Q: The target is large ribosomal subunit protein bL21 from Psychrobacter arcticus: MYAVIKTGGKQHRVVVNELLKVELLKAETGETIKFEDVLMIVDGETVKIGQPIVEGASVEVEVVEHGRGEKIRIVKHNRRKHYHKEQGHRQWYTLLKIKAINA

The starting antibody Fv is: VH: EVQLVESGAEVKKPGSSVKVSCKASGDTFSKGTISWVRQAPGQGLEWMGGIILSFDKANYAQKFQGRVTITADESTSTAYMELSSLRSEDTAVYYCARKSWTRSPSSSRSKLKAVWGQGTTVTVSS VL: QSALTQPASVSGSLGQSVTISCTGSSSNGFEIVFVSWYQQHPGKAPNLMIYDEDRPSGVSNRFSGSKSGNTASLTISGLQAEDEADYYCSSPADGDYKVFGGGTKLTVL

Folding the sequences together gives this model.
């Protein structure tokens, strides 16, 4: 069984016990969150499709951590030959564990 | 009406270890966290680490990494903090704090309950 | 020394308002993470007063939290004698899941 949820302006396909990185959520590690923006639930042959959401459905998650993505390497013209200046650009993320999908 | 009861005060010699317990009543230890916070005499609060109960996953402050171990036993609703290689600057009151979030049907954000233990005085003296 | 900077002390008169500041840094994402505030009376365990901008059950509405840029603020209105305590802010910082500020001693005049 999987669900499709929307958070941070993005859609995510999730299954129970999966770890999922999403856009940073204002939540503490160990906090339980319920997502109600469930766009679809697929359970074997059964498919529930929202218009735009599946009414009464939810996905429960627990916050594992917050972090920043890896540094994005930016090459600058002031590097002669092969040395370069590193300029980090990182996006904040929240790591979630999927605890339950409620249809 | 969650209550946390910590183990009694301890006097320790430098180089030894201490293990402080934190027992919850009215709580099943199935979700949320236990954190450990210490306070040296006349000083501020210092976060040592915590454990996410559903994952049995401990996280430690960098200052204490390698010296602290945090565990939990769901069957007894008890958390433990063990600090090794004690020195005089480890003399402090050690608090446990329980955070749990209850689901809210009308909100994406759960309601927080937070409870603190009474504190355990650990004295490290030669 | 802490990643979160608080004034060492503030004072206010009975019935007035006081604001306690907590300054973080953008390198720790302070403007987008939540900040908590704790009250501690001498010899007692800390008590959570503000979780982000929410008050836990049992906390007086005289206490409010706000954040703008890299500065979080705890405002206490209608100061009472029992508000005299130490106040700590906390947030994630410097790779740690939680860091406390150095604390602010509030004196009620």

A: All structures and outcomes here are computed rather than measured, and real binding may differ.

Q: With each chain numbered sequentially, heavy as H:, light as L: and the target unprefixed, would H:R109D with L:F34D lose grip?

A: Yes, its predicted grip loosens greatly. H:R109 forms a salt bridge with target E31, and L:F34 rests on K26, A27 and E28. The mutant cannot be placed reliably, perhaps because both aspartates would face glutamates. The starting design remains the reference.

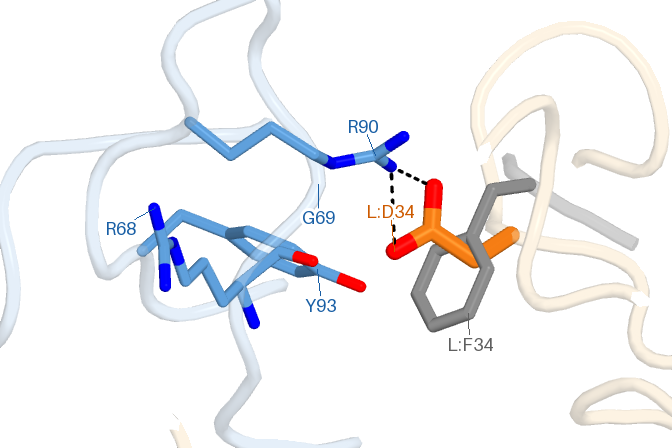
L:F34D is overlaid on the new pose near target R68, G69, R90 and Y93, with the old side chain gray, the new orange and target residues blue. In every panel, a dashed line is a polar contact in that particular model; the text follows the consensus of the predictions, so the two can differ.

Q: Is binding enhanced by H:F55K, H:W101N and H:S104W together?

A: No, predicted binding is diminished. In the reference, H:F55 covers E62, V64 and K97, H:W101 covers E28, G30 and E31, and H:S104 has no steady partner. Losing those aromatic contacts may hurt, but the new pose is uncertain.

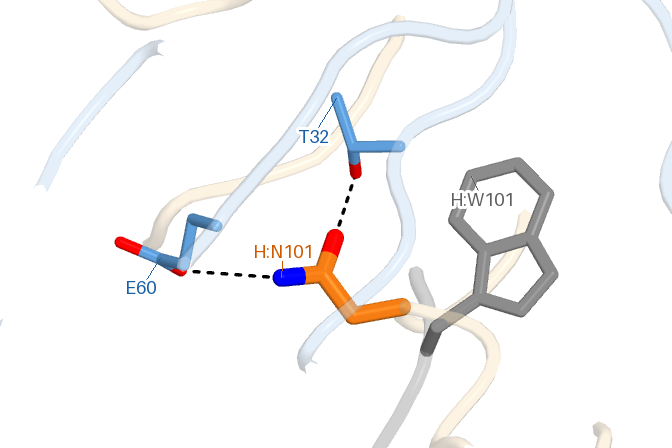
H:W101N is overlaid on the new pose near target T32 and E60.

Q: Should H:I52M with H:F55I count as a gain-of-binding mutant?

A: No, it is expected to lose binding. Methionine keeps G30 and V64 and adds T29, E62 and V63, while H:I55 gives up E62. Elsewhere contacts come and go, with H:K57 leaving V64, and they do not clearly explain the loss.

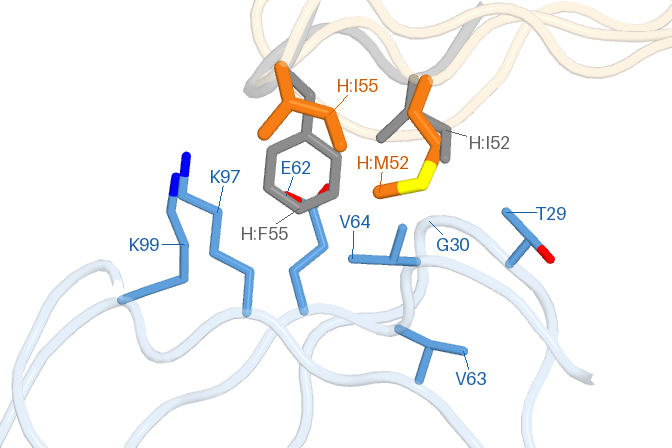
H:I52M and H:F55I appear with target T29, G30, E62, V64 and K97.

Q: Do H:S104E, H:R109W and L:N28F make a weaker or stronger partner?

A: Weaker, the prediction suggests. Of the original residues, H:S104 has no lasting contact, L:N28 grazes W92 and H:R109 pairs with E31. Removing that salt bridge is again a plausible cost, though no dependable pose emerges.

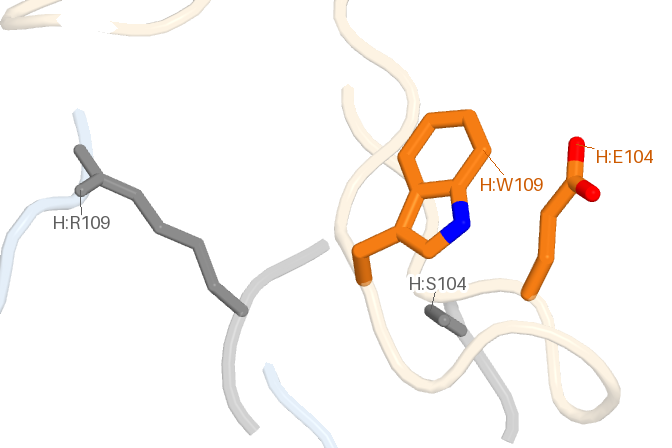
H:R109W and H:S104E are overlaid on the new pose, with no target residue close enough to draw.

Q: Do H:I52N and H:S54N make a better or a worse binder?

A: A far worse one, as modelled. H:I52 lies against G30 and V64, and H:S54 hydrogen-bonds to E62. The mutant's placement is unclear, but a polar amide probably suits the greasy V64 poorly.

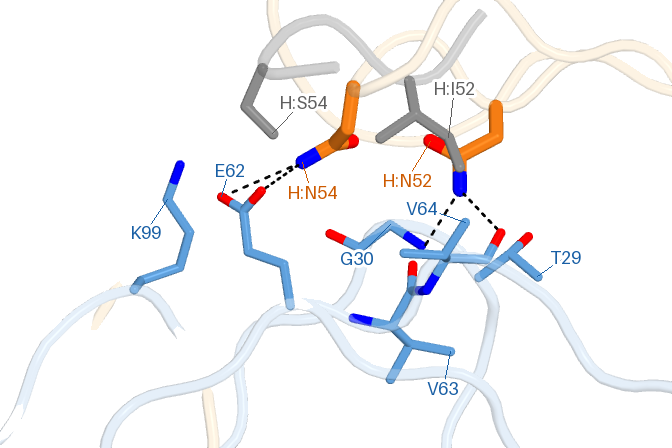
H:I52N and H:S54N appear beside target G30, E62 and V64.

Q: If H:I52V, H:W101N and H:S110H were combined, would the antibody lose grip?

A: Yes, its computed grip loosens sharply, with no trustworthy pose. The replacements shorten the side chain on V64, remove the tryptophan hydrogen-bonded to E31, and enlarge the serine bonded to the T32 backbone. Any of these could contribute.

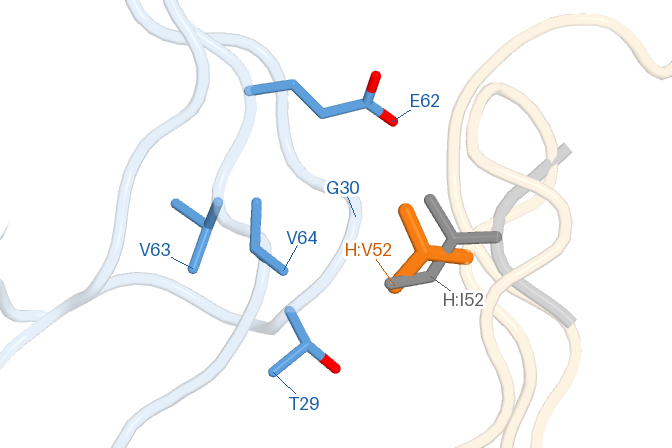
H:I52V is shown with target T29, G30 and V64.

Q: Does H:W101H with H:P105E enhance binding?

A: No, predicted binding is essentially unaltered, so the reference stands. Histidine only brushes E31 and T32, giving up the tryptophan's packing. However, H:E105 hydrogen-bonds to T7, pairs backbones with K34 and touches F35, whereas the proline has no steady contact. These gains may offset the loss.

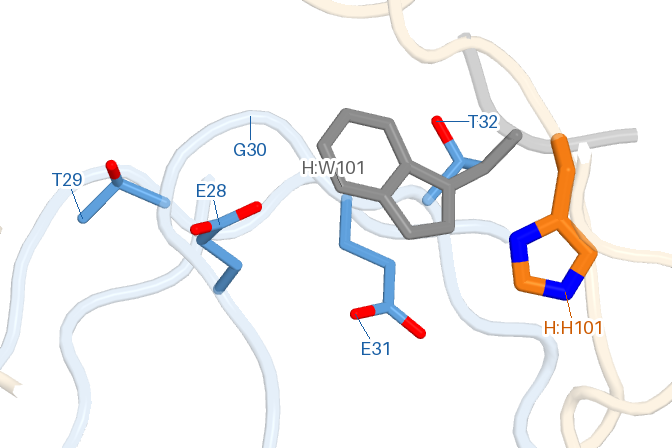
H:W101H is shown along target E28 through T32.

Q: Is the combination of H:G32N, H:S108Q and H:S110K a gain-of-binding mutant?

A: No, it loses a great deal of predicted binding. H:G32 skims G30 and E62, H:S108 has no stable partner, and H:S110 bonds to the T32 backbone. Larger side chains may crowd these spots, though the pose is too uncertain to tell.

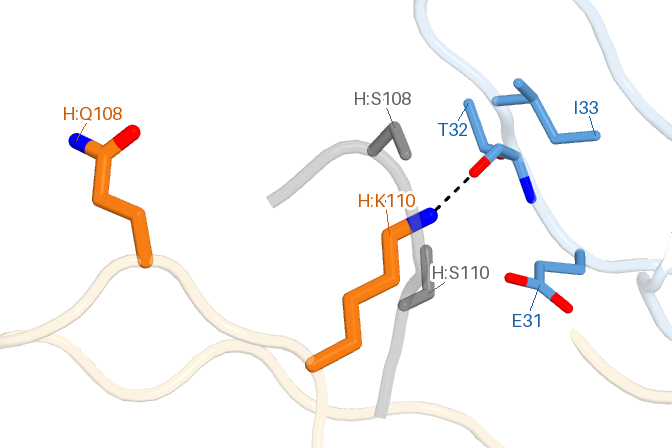
H:S110K and H:S108Q are overlaid on the new pose near target E31, T32 and I33.

Q: Is the mutant with H:F55L, L:D52R and L:G95H a weaker or stronger partner?

A: Far stronger, by prediction, and it becomes the reference. L:D52 forms a salt bridge with K26; arginine instead bonds to that residue's backbone and bridges to E31, plausibly suiting this acidic stretch. L:H95 gains a backbone hydrogen bond with target H66, while H:L55 keeps V64 and K97 but leaves E62. The pose also shifts, and no single replacement can take the credit.

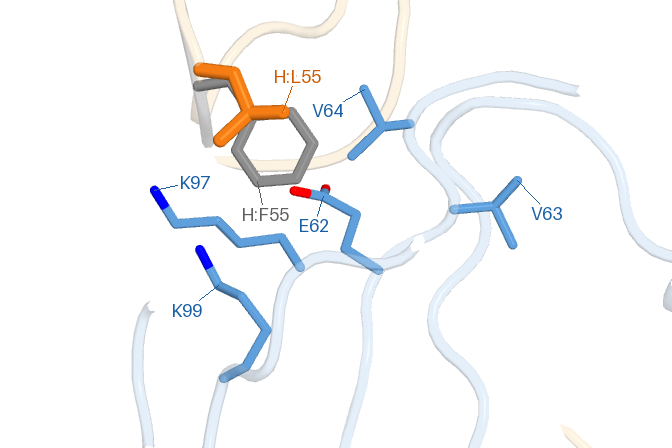
H:F55L appears with target E62, V64 and K97.

Q: Do H:T33Q, H:R103K and L:D94L turn this into a better or a worse binder?

A: Neither; modelled binding stays comparable, and they are not kept. Glutamine turns a glancing contact into hydrogen bonds with E28 and the T29 backbone, and lysine preserves the arginine's bridge to E60. Leucine trades a bond to the R68 backbone for added packing on G67 and W92. The backbone bond to target H66 disappears, so gains and losses may cancel.

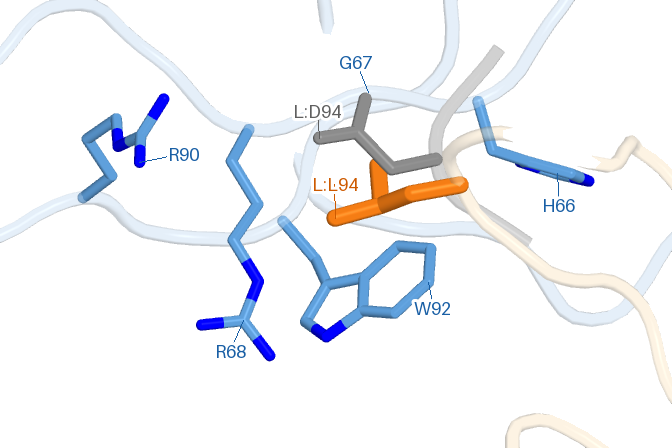
L:D94L is shown among target G67, R68, R90 and W92.

Q: Would L:F34L alone loosen the grip?

A: No, the expected grip stays about the same, and phenylalanine is retained. Leucine keeps K26 but exchanges A27 and E28 for target L24 and H66. An aromatic ring seems dispensable here when another hydrophobic group fills in.

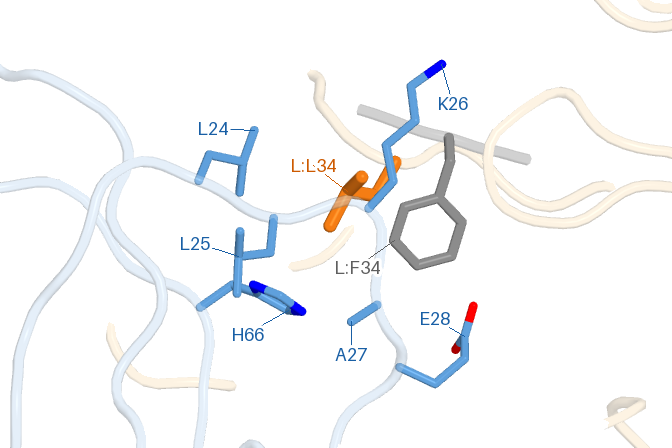
L:F34L appears with target L24, K26, A27, E28 and H66.

Q: Is binding enhanced when L:F34L is joined by L:D96R?

A: No, computed binding is diminished. Leucine touches the same residues as phenylalanine, and neither L:D96 nor L:R96 holds a steady contact. Yet the pose moves, taking H:I52 and H:K57 off V64. Since L:F34L alone is neutral, L:D96R is the likely cause, by a route the contacts do not reveal.

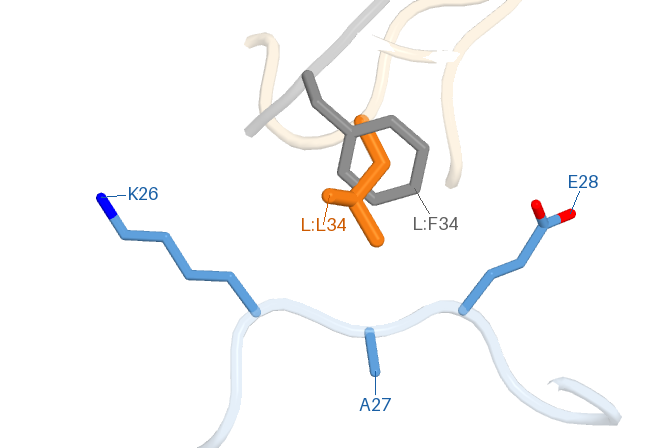
L:F34L is overlaid on the new pose near target K26, A27 and E28.

Q: Should L:V33I with L:D94E be considered a gain-of-binding mutant?

A: Yes, it gains predicted binding and becomes the reference. Isoleucine keeps target L24 and W92 and adds K26 and H66. Glutamate gives up the aspartate's bond to the R68 backbone, but lies along G67, R68 and W92 and forms a salt bridge with R90. Both extend reach without changing chemistry, which may be the benefit, though neither is isolated.

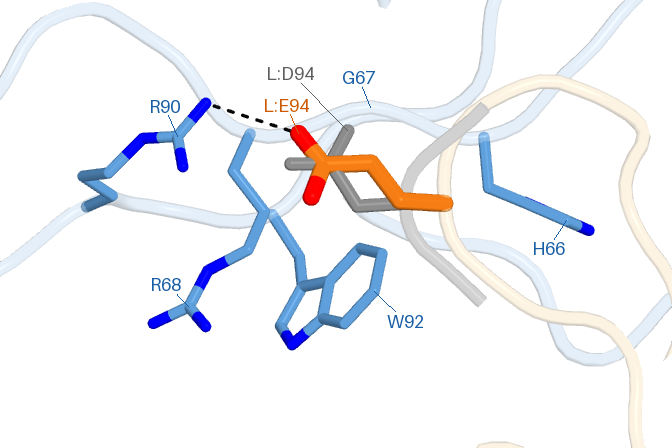
L:D94E is shown among target G67, R68, R90 and W92.

Q: Does L:H95Y give a weaker or stronger partner?

A: Stronger, it appears from the prediction, and this is now the reference. Tyrosine preserves the backbone bond with target H66 and adds packing against E65 and G67. Its larger ring probably covers this strand better, and nearby L:Y97 settles onto T29.

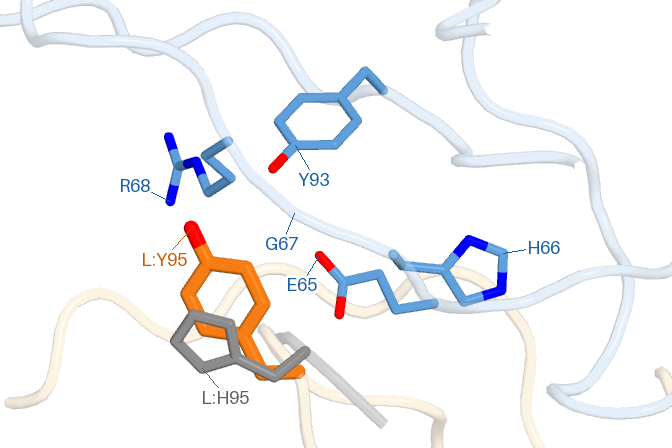
L:H95Y appears beside target E65, H66 and G67.

Q: Does L:Y97L make the binder better or worse?

A: Worse, as modelled, so tyrosine stays. Its ring rests on T29, whereas leucine finds no lasting contact, presumably for lack of reach. Elsewhere, despite some new contacts, H:L55 leaves K97 and L:I33 leaves W92.

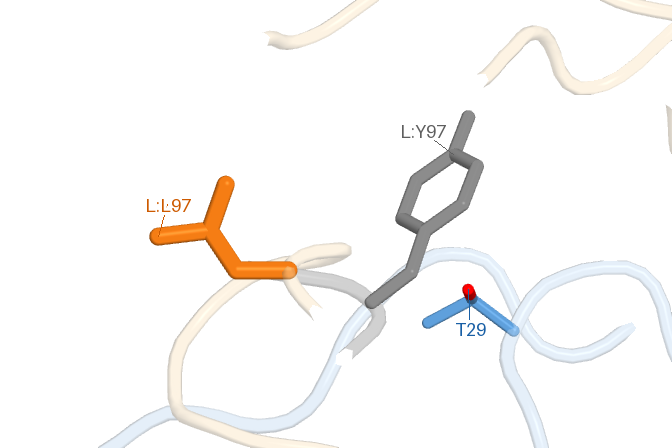
L:Y97L is shown with target T29.

Q: Which design is best overall?

A: The one carrying H:F55L, L:V33I, L:D52R, L:D94E and L:G95Y, predicted to bind far better than the start through a confidently modelled interface: VH: EVQLVESGAEVKKPGSSVKVSCKASGDTFSKGTISWVRQAPGQGLEWMGGIILSLDKANYAQKFQGRVTITADESTSTAYMELSSLRSEDTAVYYCARKSWTRSPSSSRSKLKAVWGQGTTVTVSS VL: QSALTQPASVSGSLGQSVTISCTGSSSNGFEIIFVSWYQQHPGKAPNLMIYREDRPSGVSNRFSGSKSGNTASLTISGLQAEDEADYYCSSPAEYDYKVFGGGTKLTVL

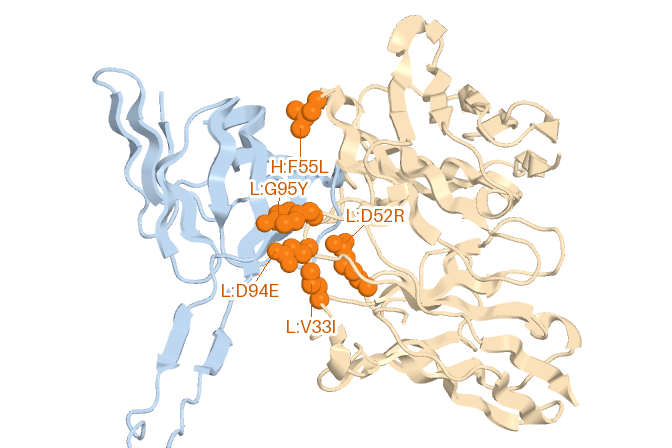
The whole complex shows the target in pale blue, the binder in pale orange and side chains differing from the start as orange spheres.

Q: What does this target want from a binder?

A: The predictions favor positive side chains facing its glutamates, with H:K99 at E28, L:R52 at E31 and arginine or lysine at H:103 near E60, while acidic L:E94 reaches R90. They favor hydrophobic packing by H:I52 on V64, H:L55 on K97, L:I33 on W92, and phenylalanine or leucine at L:34 on K26. Rings suit the surfaces between, with H:W101 over G30, L:Y95 along E65 and G67, and L:Y97 on T29. Small serines at H:54 and H:110 supply hydrogen bonds.

They disfavor leucine at L:97 and probably arginine at L:96. On the weaker evidence of combined replacements, they also argue against acids near E28 and E31, removing H:R109, asparagine at H:101, polar replacements at H:52 or H:55, and bulk at H:110.